# Meeting an Exposed Strand: A Minibinder for a Bacterial EndoU Nuclease Domain

The target is an EndoU nuclease domain-containing protein from Corynebacterium, and the site considered here poses a mixed chemical problem. One strand, running from Glu106 to Val110, offers its backbone for pairing. Around it lie greasy side chains such as Met81, Ile107, Leu109 and Val110, but charged ones are scattered among them: Glu71, Arg73, Asp77, Lys85 and Asp91. A binder has to cover the greasy surface without leaving those charges badly matched.

The structures and the outcomes below are both computed: each verdict on binding comes from scoring a predicted structure, not from an experiment.

Target sequence: MPDPAVWGACPQDGAKDIGKVIRTWHGGPYGPPENQLGAGDITLKCGTENVGFRHIVNRHGPQWQTLADIEGRDWRDIADMALTKNITNPDQTAPQDGGKWCVSSEIYLVNKDSGEVVKTKRTRTILTDKHEVLTTFPTDDGCN

The starting design is a 74-residue minibinder with one long helix and three strands. Strand 3 pairs with the target's strand, strands 1 and 2 lie over the target's helical surface, and helix 1 reaches toward Tyr108, Val110 and Val117.

Starting binder: QLRRRAEALGLSDEALQRIGRQILREHFKDPKPNFRARIVWAADVNGYPVYAFELRDLNDPSKPPRRGAILLVR

## Strand 3, beside the target's strand

The first variant was Ala69→Val, and it scored below the starting design. Ala69 sat in strand 3, its backbone paired with target Glu106 and Tyr108 and its small side chain against Lys85. Val69 kept all of that and added Ile107. Meanwhile, binder Trp41 lost its contact with Asn89, and Val45 lost Asp80 and Thr84. The extra bulk may have disturbed these neighbors. Ala69 stayed.

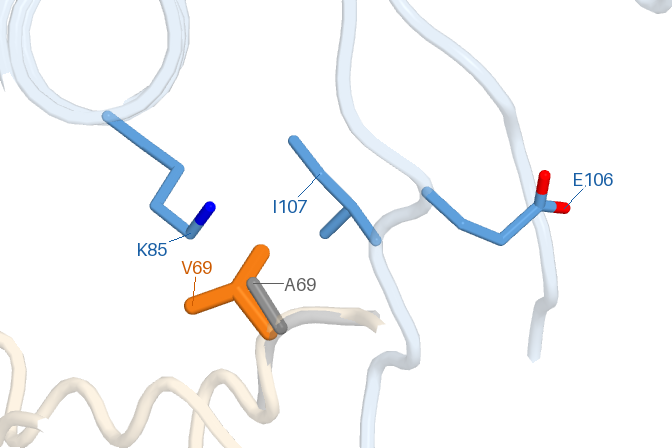
Ala69→Val, with the old side chain in gray, the new one in orange and target residues Lys85, Glu106 and Ile107 in blue. Only one of the repeated predictions is pictured each time, with dashes for its possible hydrogen bonds; only those that persist from model to model count as bonds in the text.

Next door, Gly68→Leu scored far below the running best, still the starting design. Gly68 had made only slight contact with the target, whereas Leu68 lay against Tyr108. Other contacts shifted in both directions: Ala69 and Ile70 gained packing, but Gln22 lost its hydrogen bond to the backbone of Val117, Tyr48 lost its bond to Arg73, and Phe53 came away from Tyr108. A large side chain probably fits poorly where there had been none.

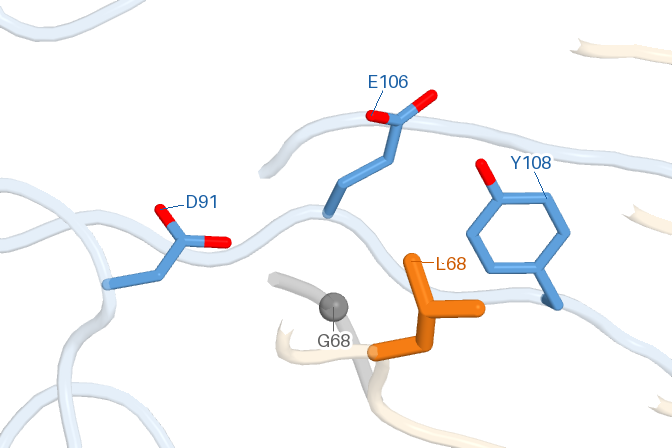
Gly68→Leu, shown near target residues Asp91, Glu106 and Tyr108.

Val73→Thr, near the end of strand 3, also scored below the running best. Val73 packed on Glu71 and Leu109 and paired through its backbone with Val110 and Lys112. Thr73 kept those contacts, touched Val110 as well, and formed side-chain hydrogen bonds to the backbone of Val110 and Asn111. The one listed loss was the bond between binder Tyr48 and target Arg73. Local contacts therefore don't account for the drop, though a more polar side chain beside Leu109 may have carried a cost.

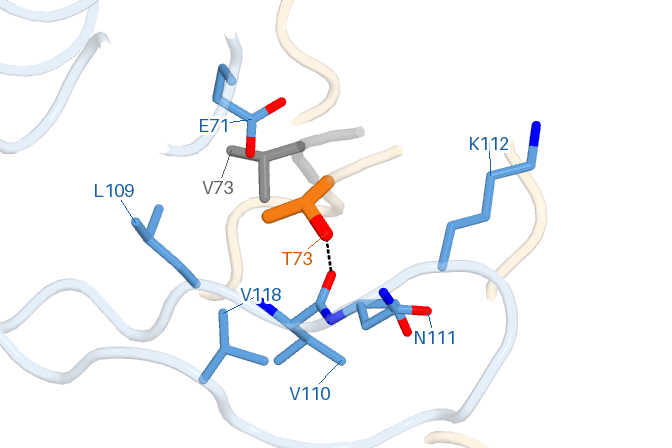
Val73→Thr, with target residues Leu109, Val110, Asn111 and Lys112 among those drawn.

With Leu71→Phe, the variant scored above the starting design and became the running best. Leu71 packed on Met81, Ile107 and Leu109, in the greasy middle of the site. Phe71 held all three, reached Ile78 and Ala82 too, and kept the backbone pairing with Tyr108 and Val110. The likely reason is size: a larger, aromatic side chain covered more nonpolar surface. The backbone bond from Arg74 to Asn111 was lost, evidently at no net cost to the score.

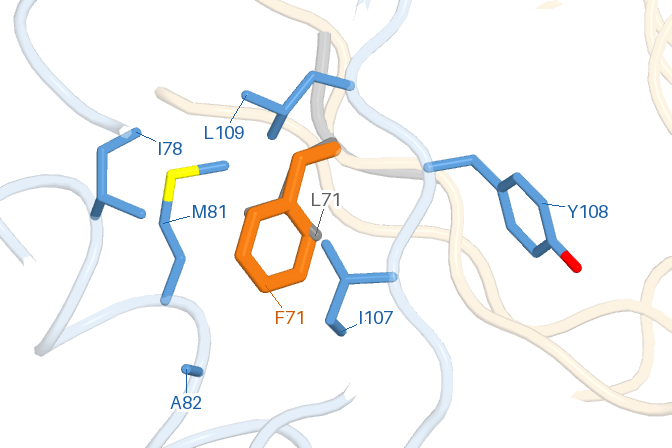
Leu71→Phe, set among target residues Ile78, Met81, Ala82, Ile107, Tyr108 and Leu109.

## Helix 1 and strand 2: positions 15 and 48

Ala15→Met, in helix 1, came out level with the running best and was not carried forward. Ala15 had no steady contact with the target; Met15 lay against Gly115, in a loop. Glycine has no side chain to pack against, so the added contact may have been worth little.

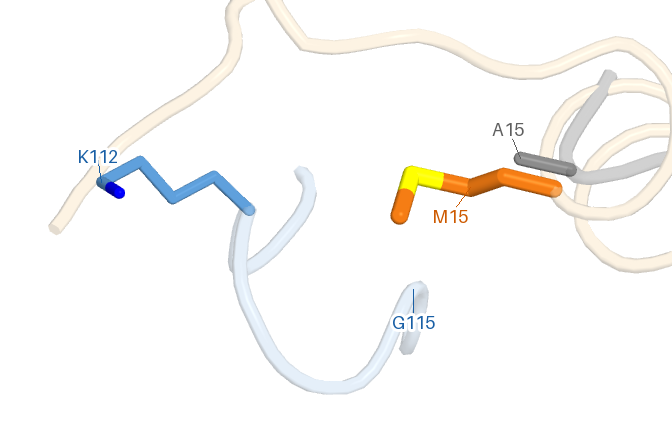
Ala15→Met, shown beside target residues Lys112 and Gly115.

Tyr48→Arg scored above the running best and was kept, joining Phe71. In strand 2, Tyr48 had packed on Arg73, Asp77 and Met81 and hydrogen-bonded to Asp77. Arg48 gave up that bond, kept Met81, and formed a salt bridge with Glu71. It also brought a positive charge close to target Arg73, normally an unfavorable arrangement. The outcome suggests that pairing opposite charges with Glu71 outweighed that repulsion.

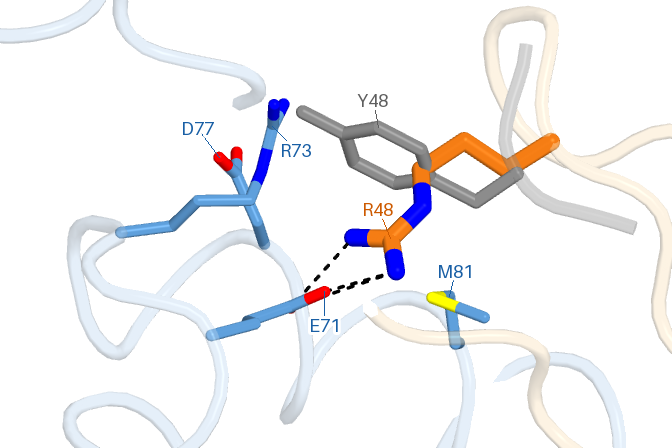
Tyr48→Arg, with target residues Glu71, Arg73, Asp77 and Met81.

## Strand 3 and helix 1: positions 70 and 15

Ile70→Phe scored below the running best, which now carried Phe71 and Arg48. Ile70 packed on Val110 from strand 3. Phe70 still did so and added Tyr108, with no contact listed as lost. On contacts alone this looks like a gain, so they don't explain the result. It does show that the benefit of a phenylalanine at 71 did not transfer to the adjacent position.

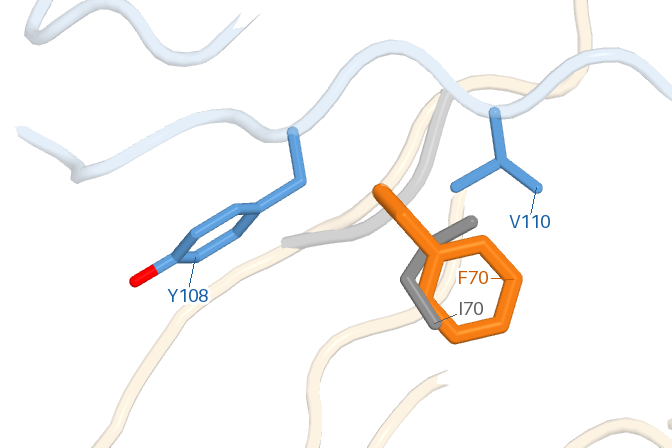
Ile70→Phe, shown against target residues Tyr108 and Val110.

Ala15→Met was then tried on the newer background, where it again scored about level with the running best. This time Met15 packed on Lys112 as well as Gly115, and binder Leu72 also touched Lys112. Even this wider contact brought no clear change, perhaps because a charged lysine at the edge of the site offers a nonpolar side chain little. Ala15 remained.

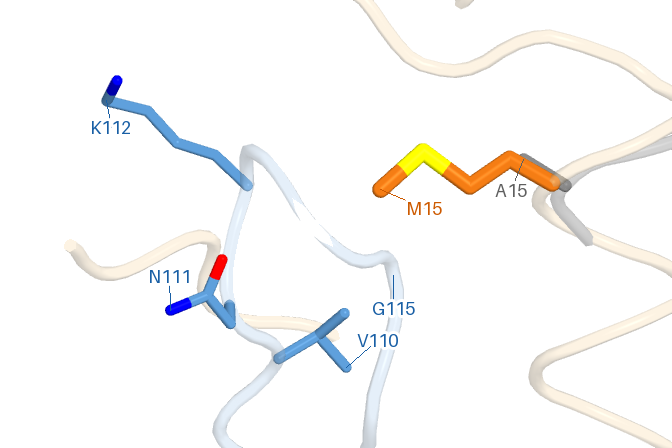
Ala15→Met on the updated design, with target residues Val110, Asn111, Lys112 and Gly115.

## Strands 1 and 2: positions 41 and 48

Trp41→Glu scored below the running best. In strand 1, Trp41 packed its broad aromatic face on target Lys85 and Asn89. Glu41 kept only a hydrogen bond to Asn89, and although its charge is opposite to that of Lys85, no salt bridge formed between them. Binder Arg67 gained a hydrogen bond to the backbone of Pro90. The loss of aromatic packing is the plainest explanation.

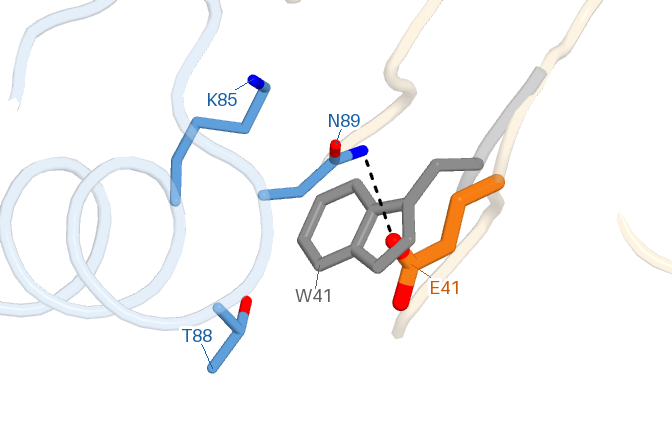
Trp41→Glu, near target residues Lys85, Thr88 and Asn89.

Arg48→Met tested whether a greasy side chain could serve at position 48, and the variant scored below the running best. Met48 packed on Arg73, Asp77 and Met81, touching more residues than before, but the salt bridge with Glu71 was gone. Elsewhere, Asn46 lost its hydrogen bond to Asp80 and Arg67 its contact with Asp91. An uncharged side chain cannot pair with Glu71, which probably mattered more than the added packing.

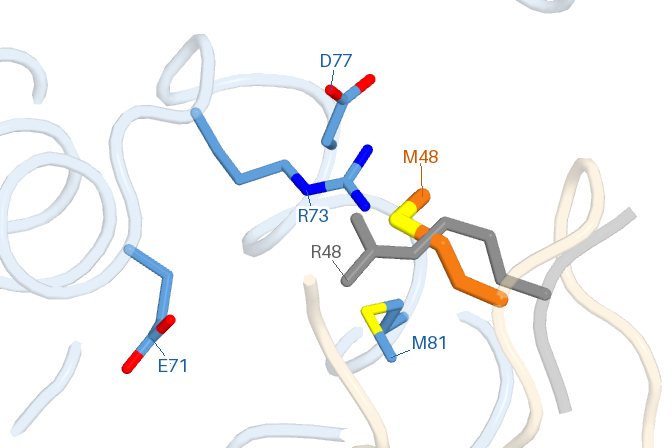
Arg48→Met, with target residues Glu71, Arg73, Asp77 and Met81.

## Helix 1: positions 27 and 18

His27→Asp scored level with the running best. His27 packed on Tyr108 and Thr120; Asp27 gave up both contacts for a hydrogen bond to Thr120. One modest interaction seems to have replaced another, and the histidine was retained.

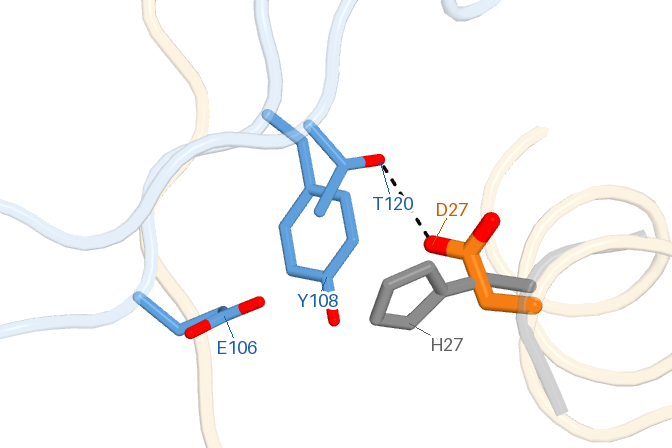
His27→Asp, beside target residues Glu106, Tyr108 and Thr120.

Arg18→Leu likewise left the score about where it was. Arg18 had only grazed Gly115, and Leu18 had no steady contact with the target at all. Nearby, the side chain of binder Gln22 gained a hydrogen bond to the backbone of Gly115. With so little at stake at position 18 itself, a flat result is unsurprising. Arg18 stayed.

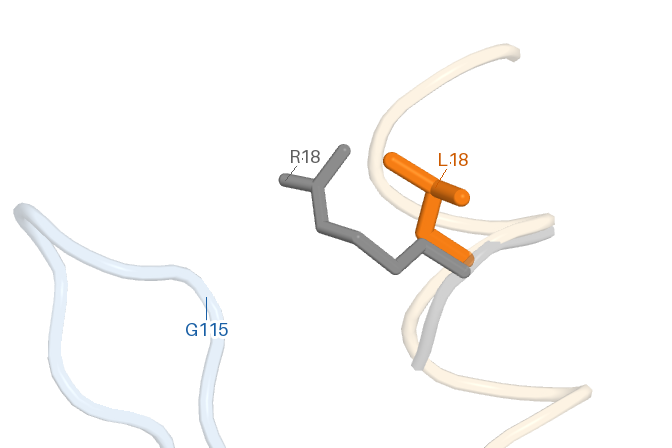
Arg18→Leu, near target residue Gly115.

## Across the strands: positions 69, 48, 52 and 41

Ala69→His scored far below the running best. His69 looked well connected: it packed on Lys85, Asp91 and Ser105, and its side chain hydrogen-bonded to Lys85 and to the backbone of Glu106. The backbone pairing also survived. But Val45 lost Asp80, Val50 lost Met81, and Arg67 lost Asp91. As with Val69, a larger side chain came with lost contacts nearby, which suggests that this position has little room.

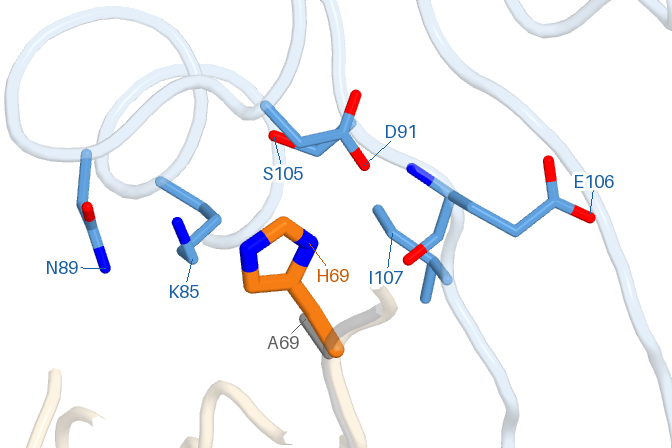
Ala69→His, with target residues Lys85, Asp91, Ser105 and Glu106 among those drawn.

Arg48→Gln scored below the running best. Gln48 still packed on Met81, and it exchanged the awkward closeness to Arg73 for a hydrogen bond with it. Yet it carries no charge, so the salt bridge with Glu71 disappeared, and Phe71 lost its contact with Ile78. Relieving the repulsion at Arg73 apparently did not make up for losing the charge pair.

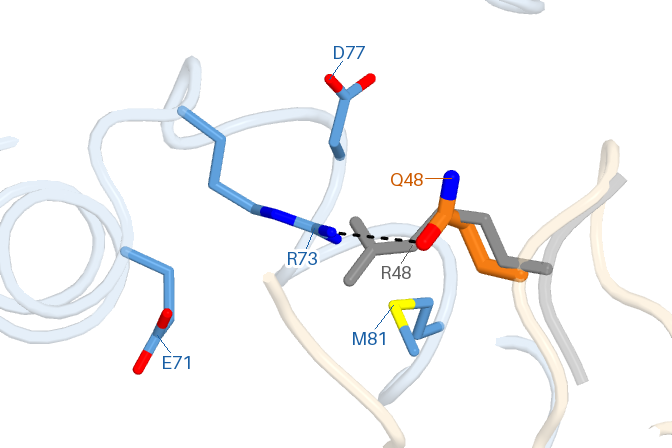
Arg48→Gln, shown with target residues Glu71, Arg73, Asp77 and Met81.

Ala52→Trp fell far below the running best. Ala52, in strand 2, had made only slight contact with Lys85 and Asn89, whereas Trp52 packed on Thr84, Lys85, Thr88 and Asn89. In the same model, Trp41 lost both of its target contacts, to Lys85 and Asn89, and Val45 lost Asp80. The new indole probably took over surface that Trp41 had been using.

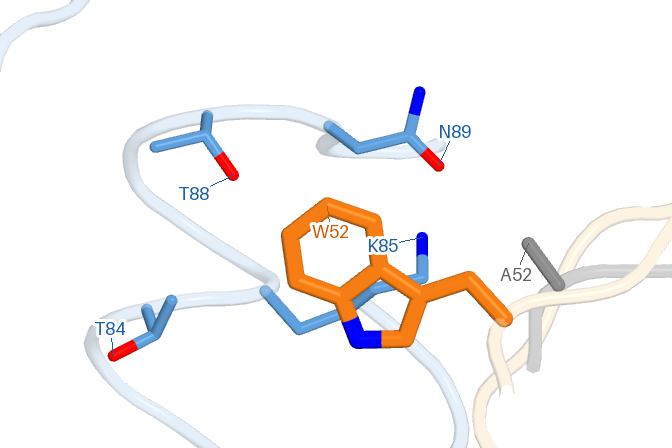
Ala52→Trp, with target residues Thr84, Lys85, Thr88 and Asn89.

Arg48→Lys kept the positive charge but still scored below the running best. Lys48 packed on Arg73 and Met81 and stayed close to Arg73's like charge, yet made no salt bridge with Glu71. Phe71 again lost Ile78. Positive charge alone was evidently not enough; the repulsion remained without the compensating pair.

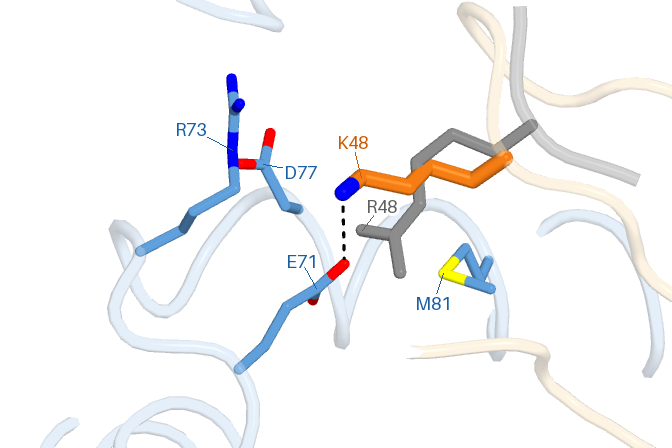
Arg48→Lys, near target residues Glu71, Arg73, Asp77 and Met81.

Trp41→Gln scored below the running best, as the glutamate variant had. Gln41 hydrogen-bonded to Thr88 but lost the packing on Lys85 and Asn89. His27 gained a hydrogen bond to Glu106, and Ala52 now packed on Lys85. Since both polar replacements lost the aromatic contact, that packing is the likeliest common cause.

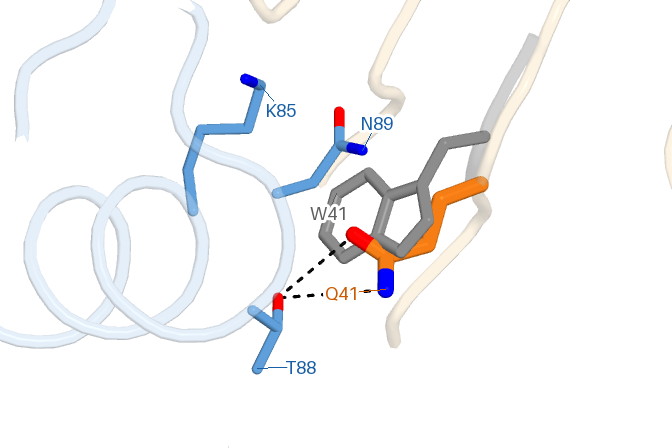
Trp41→Gln, with target residues Lys85, Thr88 and Asn89.

## The finished interface

The best design overall carries two changes from the start, Leu71→Phe and Tyr48→Arg. It scored far above the starting design, and its predicted interface is a confident one.

Final binder: QLRRRAEALGLSDEALQRIGRQILREHFKDPKPNFRARIVWAADVNGRPVYAFELRDLNDPSKPPRRGAIFLVR

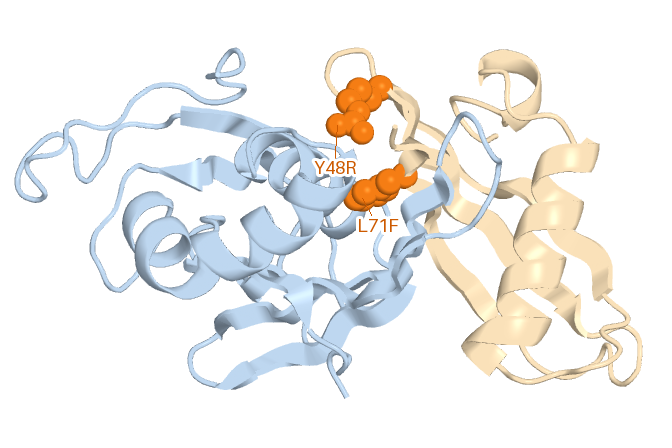
The whole final complex, with the target in pale blue, the binder in pale orange and the side chains that differ from the start as orange spheres.

## What this target wants from a binder

The predictions favor a binder whose third strand pairs with the target's strand while a large nonpolar side chain at position 71 fills the surface around Ile78, Met81, Ala82, Ile107 and Leu109. Phenylalanine was the only replacement tried there, so other large side chains remain open.

Position 48 favors arginine, modelled in a salt bridge with Glu71. Tyrosine, methionine, glutamine and lysine all scored lower, and none made that bridge. Position 41 favors tryptophan over glutamate or glutamine, consistent with a need for broad packing on Lys85 and Asn89.

Small residues are favored at 68, 69 and 52, where every larger side chain tried scored lower, even when it gained contacts of its own. Isoleucine at 70 and valine at 73 also outscored their single replacements, for reasons the contacts leave unclear. Positions 15, 18 and 27 in helix 1 tolerated the changes tried with little effect on the score.

The broader lesson is to judge a change by the whole interface. New contacts often came with a lower score here, particularly when bulk was added beside residues that were already well placed.